Shaping a nanobody against a Flavobacteriaceae ketosteroid isomerase

This site on a Flavobacteriaceae ketosteroid isomerase posed a mixed chemical problem. Nonpolar side chains lay among lysines and acidic residues across helices, loops and a strand, so a binder had to cover greasy surface without stranding charges away from water. All structures and outcomes here were computed rather than measured, so every effect on binding is a prediction.

Target sequence: MNPFNVEVIDNLYKAFAKGEIPKVLELMDPKVVWNEAESNAYADGNPYIGPEAVLNGVFARIGAEHEYFKLEDVKLNNMFDNKVLATLRYDAMYKNGKAYNAQVAHLWTLEDGKITNFQQFTDTKKLADASAN

Starting nanobody: EVQLVESGGGLVQAGGSLRLFCAASGFTVSKYQMSWLRQAPGKRREWVALIGSGGETYYADSVKDRFTISRDNAKNTVSLQMNSLKPEDTAIYFCARAGSEISDNSYEIKFYWGQGTQVTVSS

Computed backbone of the complex, before any changes:
Amino acid sequence: MNPFNVEVIDNLYKAFAKGEIPKVLELMDPKVVWNEAESNAYADGNPYIGPEAVLNGVFARIGAEHEYFKLEDVKLNNMFDNKVLATLRYDAMYKNGKAYNAQVAHLWTLEDGKITNFQQFTDTKKLADASAN
Amino acid sequence: EVQLVESGGGLVQAGGSLRLFCAASGFTVSKYQMSWLRQAPGKRREWVALIGSGGETYYADSVKDRFTISRDNAKNTVSLQMNSLKPEDTAIYFCARAGSEISDNSYEIKFYWGQGTQVTVSS
Repeated sequence: MNPFNVEVIDNLYKAFAKGEIPKVLELMDPKVVWNEAESNAYADGNPYIGPEAVLNGVFARIGAEHEYFKLEDVKLNNMFDNKVLATLRYDAMYKNGKAYNAQVAHLWTLEDGKITNFQQFTDTKKLADASAN
Repeated sequence: EVQLVESGGGLVQAGGSLRLFCAASGFTVSKYQMSWLRQAPGKRREWVALIGSGGETYYADSVKDRFTISRDNAKNTVSLQMNSLKPEDTAIYFCARAGSEISDNSYEIKFYWGQGTQVTVSS
């Protein structure tokens, strides 16, 4: 297990919370493969390939469409095979007033300190209900 | 109190140019990512451009090579130079800031924006 991998993911979440998206993108491999969970509104473009695709398809839409987006109770678990499992909750609200609080897991894969893969897992009913018109 | 006030919108013919300005108060623009967003009637608000605290810039594919985001730290402003305007650029344009304090075991991002400035591009 590489203890540096957990530090990379911790830095990613801190940069994301500060709204420092260029710093988040710098942690990604140019060929990163990024998948949003089923029933997440942003899964419509899965898979996103490369940091610019992730920015346009996911991060930019979060910023444009949400009133707030909070990651709660983040726990990072270092794993074999250069993986990090994050468990957390989303506490978020769309600008139209629909809010959700859902359990989330993020499975990160790294190589040489760069993120090569991301898979999100979540509560499909809560996410579908929140994104319904 | 965080405030963002957009200006510089107006009516312009296709192929023309406009420069939008965003005056910020209650915070220092160079410490945060600043963005421009836009919303056309009946459409979802969409991201246009961002400038990171370190000066890195990114653009939506639809405006790449036509729009330029910049900031003036002395005036605490962000601007958007829009060239080669098209009718589909017609929208209300919003200046936005993202970012919040981090607490133990919780990460929150809040979004702040102004009231917007109308840009209308006639054919």

Numbering runs sequentially along each chain, without an antibody scheme, and every change was made in the nanobody.

1. The first round put methionine in place of Gly52 in CDR2 and asparagine in place of Phe111 in CDR3. Gly52 had grazed target Pro22, while Phe111 had rested against target Ile62, Gly63, His66 and Tyr68. Predicted affinity fell sharply, and no reliable binding pose emerged. Lost aromatic packing or crowding at position 52 could each have been responsible.

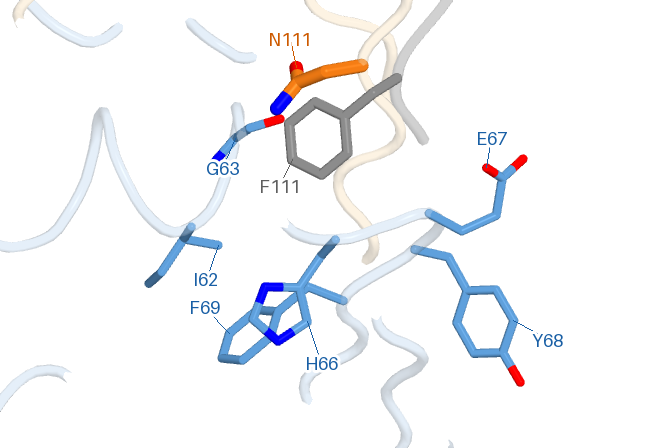
Asparagine (new, orange) in place of Phe111 (old, gray), with target residues including Ile62, His66 and Tyr68 in blue. These views use one predicted model apiece and draw its polar contacts as dashes; the discussion ignores those that don't recur across predictions.

2. Histidine went in place of Ser106, a CDR3 residue in faint contact with target Lys70, Leu71 and Glu72. Predicted binding was reduced. The complex could not be modelled with confidence, though a ring may have been too bulky beside that strand.

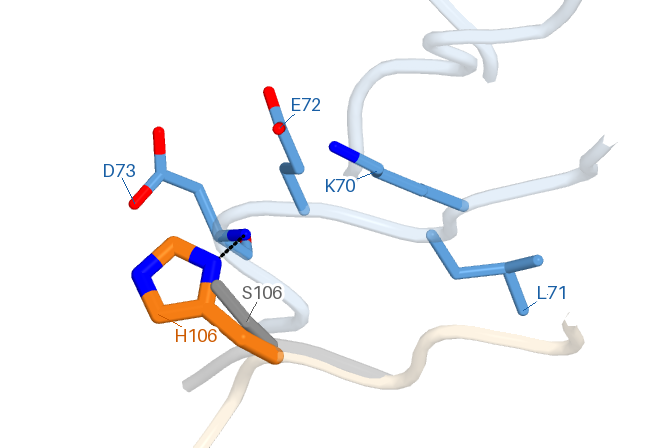
Histidine in place of Ser106, beside target Lys70 through Asp73.

3. CDR3 received glutamine in place of Ser100, leucine in place of Ser106 and valine in place of Tyr107. The serines had only brushed the target, whereas Tyr107 had lain against its Tyr13, Lys14, Ala17, Leu71 and Val74, with a backbone hydrogen bond to Leu71. This variant was expected to be a much weaker binder and had no dependable pose. Losing the tyrosine was a plausible cause, but was not isolated.

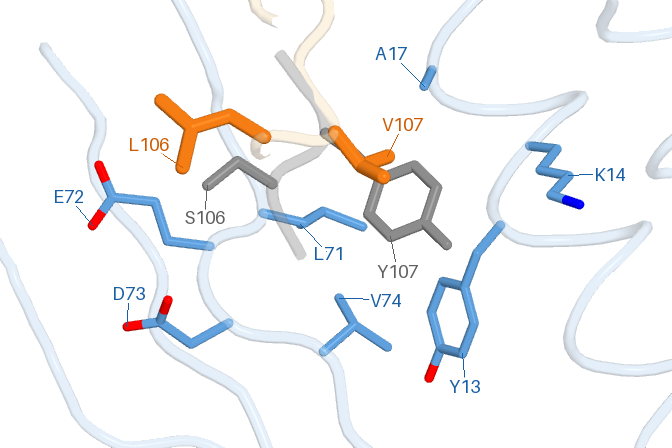
Valine in place of Tyr107 and leucine in place of Ser106, near target Tyr13, Lys14, Leu71 and Val74.

4. Next came leucine in place of Tyr59 in CDR2 and serine in place of Tyr107. Tyr59 had skimmed target Glu52 and Asn56, and Tyr107 had bridged the target's helix and strand. Predicted affinity decreased, and the binding geometry was left uncertain. Serine probably could not fill the ring's space at 107, although Leu59 may have contributed.

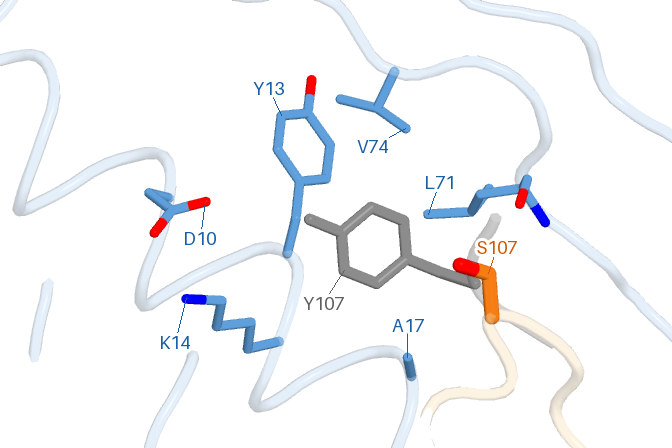
Serine in place of Tyr107, with target Asp10, Tyr13, Lys14 and Leu71.

5. This round placed methionine in place of Gly99 and valine in place of both Ile102 and Ile109, all in CDR3. Gly99 had lightly touched target Ala17 through Gly19, and Ile102 had leaned on target Ala17 and Lys18. Ile109 had met target Phe16 and Ala17 while pairing with the backbone of Phe69. The modelled interface improved greatly, and all three changes were carried forward. Met99 and Val102 made no lasting target contact, while Val109 kept the backbone bond and packed against target Ala17 and Phe69. Binder Gln33, Ser106 and Phe111 gained hydrogen bonds to the backbones of target Gly19, Asp73 and Glu67, respectively. The loop may have settled better along the strand, but no single change could be credited.

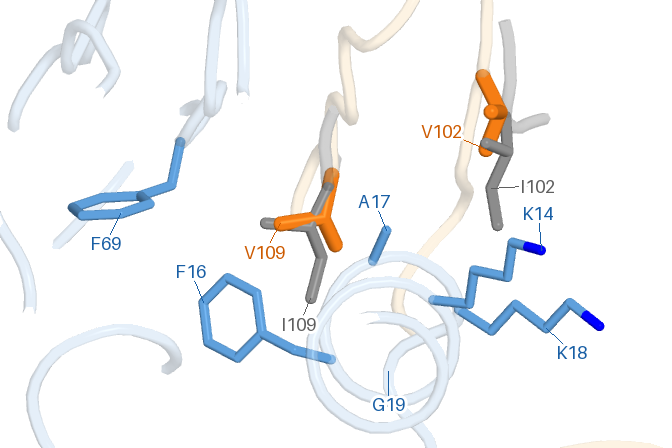
Valine in place of Ile109 and of Ile102, near target Phe16, Ala17, Lys18 and Phe69.

6. Isoleucine was tried in place of Phe111, which now covered target Ile62, Gly63, His66, Tyr68 and Phe69. Relative to the new best design so far, the modelled interface deteriorated badly. Ile111 reached only target Gly63 and lost the backbone pairing with Glu67, and binder Ser106 lost its bond to target Asp73. Hydrophobicity alone seemed insufficient where a broad, flat ring had been.

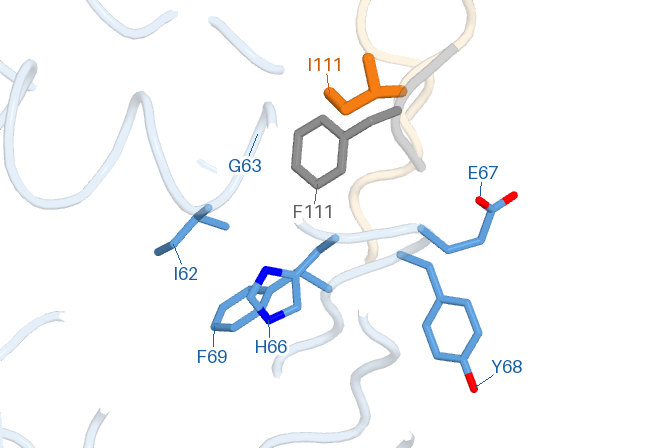
Isoleucine in place of Phe111, among target Ile62, Gly63, His66 and Tyr68.

7. The changes were asparagine in place of Tyr32 and serine in place of Gln33, both in CDR1, plus leucine in place of Ser106. Tyr32 had no persistent partner, but Gln33 had hydrogen bonded to the backbones of target Gly19 and Ile21, and Ser106 to that of target Asp73. Predicted affinity fell steeply, with no convincing complex. Serine was perhaps too short to stand in for glutamine, and a leucine side chain cannot hydrogen bond.

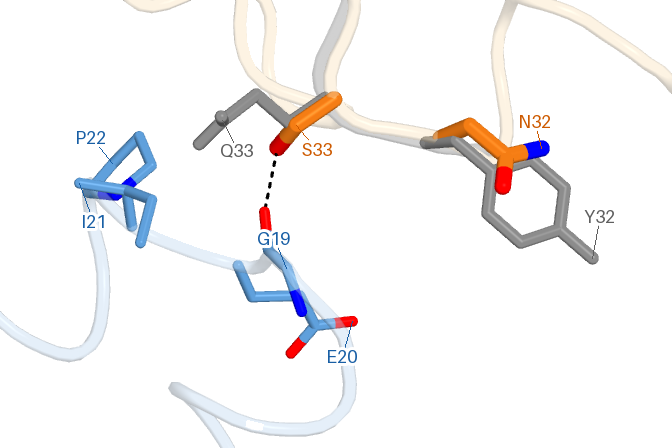
Serine in place of Gln33 and asparagine in place of Tyr32, by target Gly19 through Pro22.

8. Threonine in place of Ser53 in CDR2 was combined with valine in place of Glu108 and glutamate in place of Lys110 in CDR3. Ser53 had just reached target Lys23, while Glu108 and Lys110 had lain against target Lys70 and Tyr68, respectively. Predicted binding was greatly reduced, and no trustworthy pose remained. The CDR3 changes may have upset the charge pattern facing the strand.

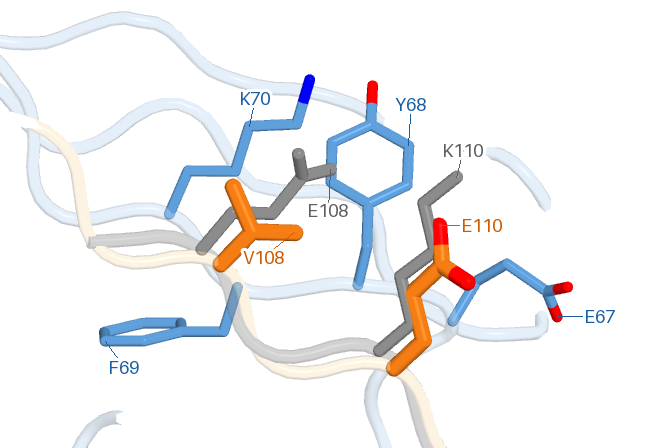
Valine in place of Glu108 and glutamate in place of Lys110, along target Glu67 through Lys70.

9. Valine in place of Glu108, the neighbour of target Lys70, was then tested alone. Predicted affinity decreased markedly, again without a credible pose, so this change could have sufficed for the previous result. Valine generally suits strands, which suggested that the trouble lay in losing a polar partner for the lysine.

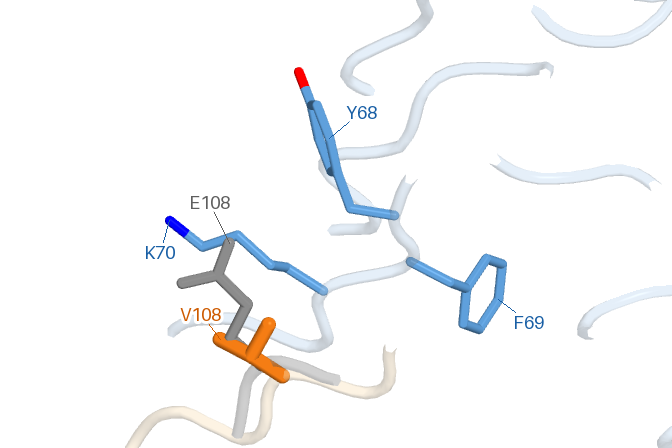
Valine in place of Glu108, with target Tyr68, Phe69 and Lys70.

10. This round brought leucine in place of Tyr58 in CDR2, with arginine in place of Ala98 and isoleucine back in place of Val109 in CDR3. Tyr58 had covered target Pro22, Leu25, Glu52 and Leu55, Ala98 had grazed target Lys18 and Gly19, and Val109 had met target Ala17 and Phe69. The modelled interface deteriorated. Leu58 reached only target Ile21 and Pro22, and Ile109 traded packing on target Phe69 for Phe16. Arg98 bonded to the backbone of target Phe16, but binder Gln33 lost its bonds to target Gly19 and Ile21. The new contacts apparently did not repay those surrendered.

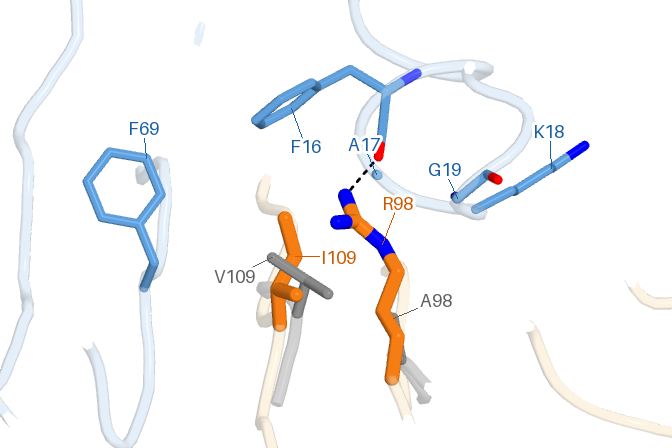
Isoleucine in place of Val109 and arginine in place of Ala98, near target Phe16, Gly19 and Phe69.

11. Arginine went in place of Lys110, which had rested on target Tyr68. Although the charge was conserved, the design was expected to be a far weaker binder. It could not be placed reliably, and the contacts offered no explanation.

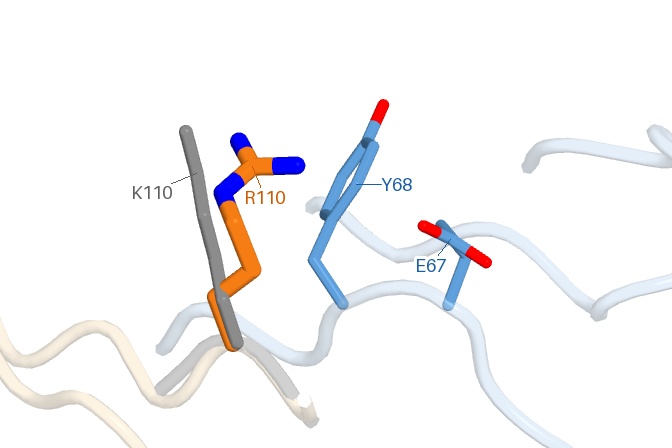
Arginine in place of Lys110, beside target Glu67 and Tyr68.

12. Leucine in place of Glu56 in CDR2 accompanied threonine in place of Tyr107. Glu56 had touched target Pro22, close to the like charge of target Glu26, and Tyr107 by now also hydrogen bonded to target Asp10. Predicted affinity fell a long way, leaving no well-defined complex. Any relief of repulsion was probably outweighed by losing the tyrosine.

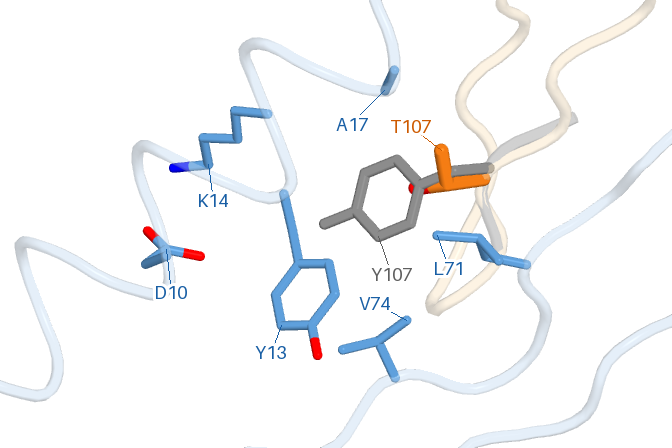
Threonine in place of Tyr107, near target Asp10, Tyr13, Leu71 and Val74.

13. Tryptophan in place of Tyr107 was the sole change, at the ring lodged between target Tyr13, Lys14, Leu71 and Val74. Predicted binding was severely reduced, with no secure pose. Aromatic character was evidently not enough: the indole may have been too large, and it lacked the hydroxyl suited to target Asp10.

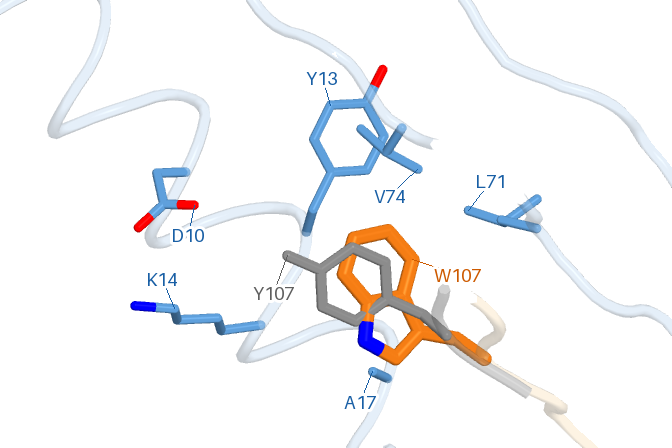
Tryptophan in place of Tyr107, with target Asp10, Tyr13, Lys14 and Val74.

14. Arginine was put in place of both Glu56, near target Pro22 and Glu26, and Lys110, on target Tyr68. Predicted affinity rose, and the pair joined the best design so far. Both arginines kept the earlier packing, and the like-charge contact with target Glu26 disappeared. Since Arg110 alone had fared poorly, Arg56 appeared to make the difference, plausibly by relieving repulsion, though it was never tested by itself.

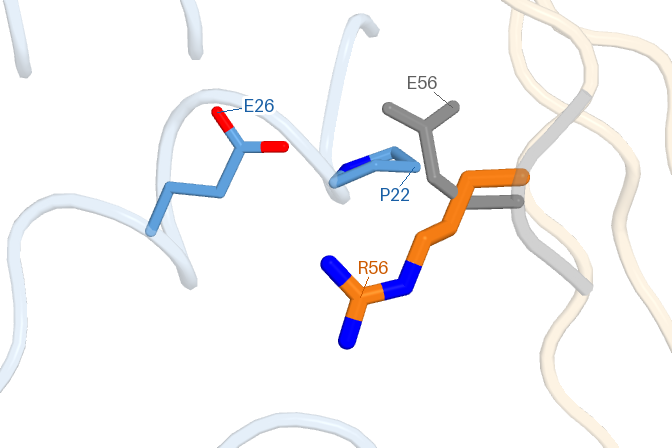
Arginine in place of Glu56, next to target Pro22 and Glu26.

15. The next variant had arginine in place of Ser53, tryptophan in place of Ser100 and methionine in place of Asn105. Ser53 had been hydrogen bonding to target Glu20, and Ser100 had skirted target Ala17 and Lys18. Asn105, in CDR3, had paired its backbone with target Asp73 and Val74. Predicted affinity decreased heavily, and the pose became unreliable. The larger side chains may have disrupted these close polar contacts, although their effects could not be separated.

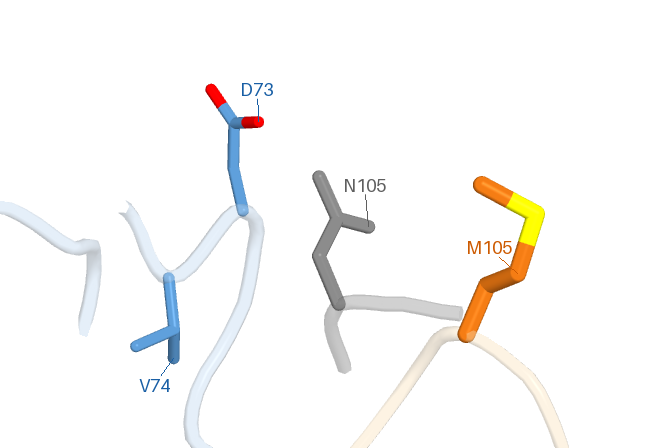
Methionine in place of Asn105, overlaid on the earlier design's pose, with target Asp73 and Val74.

16. Asparagine went in place of Glu108, which still lay against target Lys70. Predicted binding was improved, and the change was kept. Asn108 retained that packing and added hydrogen bonds to target Glu72 and the backbone of Leu71. Binder Ser106 switched from target Asp73 to Glu72, and binder Val109 gained target Phe16, while binder Tyr107 let go of target Ala17. An amide can donate hydrogen bonds where neither a carboxylate nor valine's side chain can, which probably explained the preference.

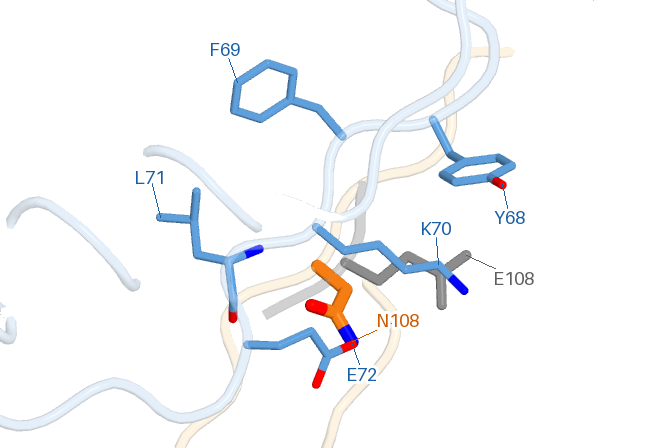
Asparagine in place of Glu108, along target Tyr68 through Glu72.

17. Aspartate was put in place of Ala98, which had only fringed target Lys18 and Gly19. The result was expected to be a much weaker binder, and no firm pose was found. A carboxylate there may have been poorly solvated or repelled by target Glu20.

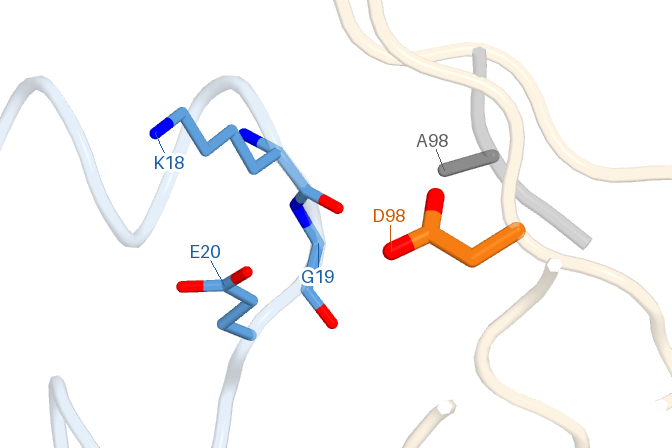
Aspartate in place of Ala98, near target Lys18, Gly19 and Glu20.

The best design overall came from round 16 and carried Arg56, Met99, Val102, Asn108, Val109 and Arg110. Its interface was modelled with confidence, and it was expected to be a far stronger binder than the starting nanobody.

Final sequence: EVQLVESGGGLVQAGGSLRLFCAASGFTVSKYQMSWLRQAPGKRREWVALIGSGGRTYYADSVKDRFTISRDNAKNTVSLQMNSLKPEDTAIYFCARAMSEVSDNSYNVRFYWGQGTQVTVSS

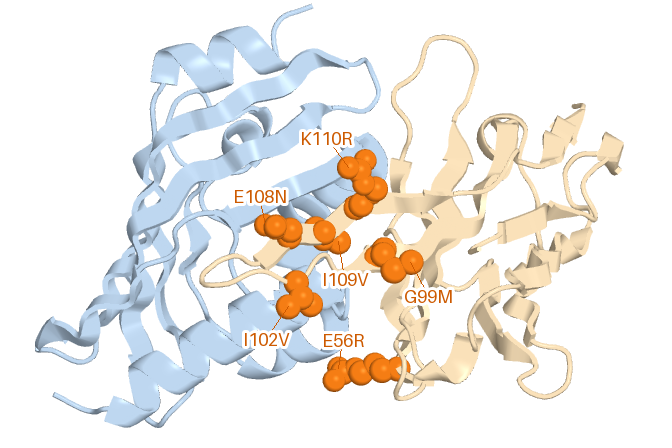
The final complex, with the target pale blue, the binder pale orange and side chains that differ from the start as orange spheres.

The predictions favored a CDR3 running along target Glu67 to Val74, held by backbone hydrogen bonds from binder positions 105, 107, 109 and 111. The clearest side-chain preferences were tyrosine at 107, a small amide at 108 and phenylalanine at 111. Valine at 109 was favored as part of a set with Met99 and Val102. Outside CDR3, binder Gln33 and Ser53 supplied hydrogen bonds around target Gly19 to Ile21, and binder Trp47 and Tyr58 covered target Leu55, though none of these was changed alone. Position 56 appeared to prefer arginine to an acid near target Glu26.

The models argued against other shapes at binder positions 107 and 111, valine at 108, histidine at 106, aspartate at 98, and Arg110 without Arg56. Overall, they favored well-fitted aromatic rings on the nonpolar patches, with compact hydrogen-bonding side chains beside the target's strand.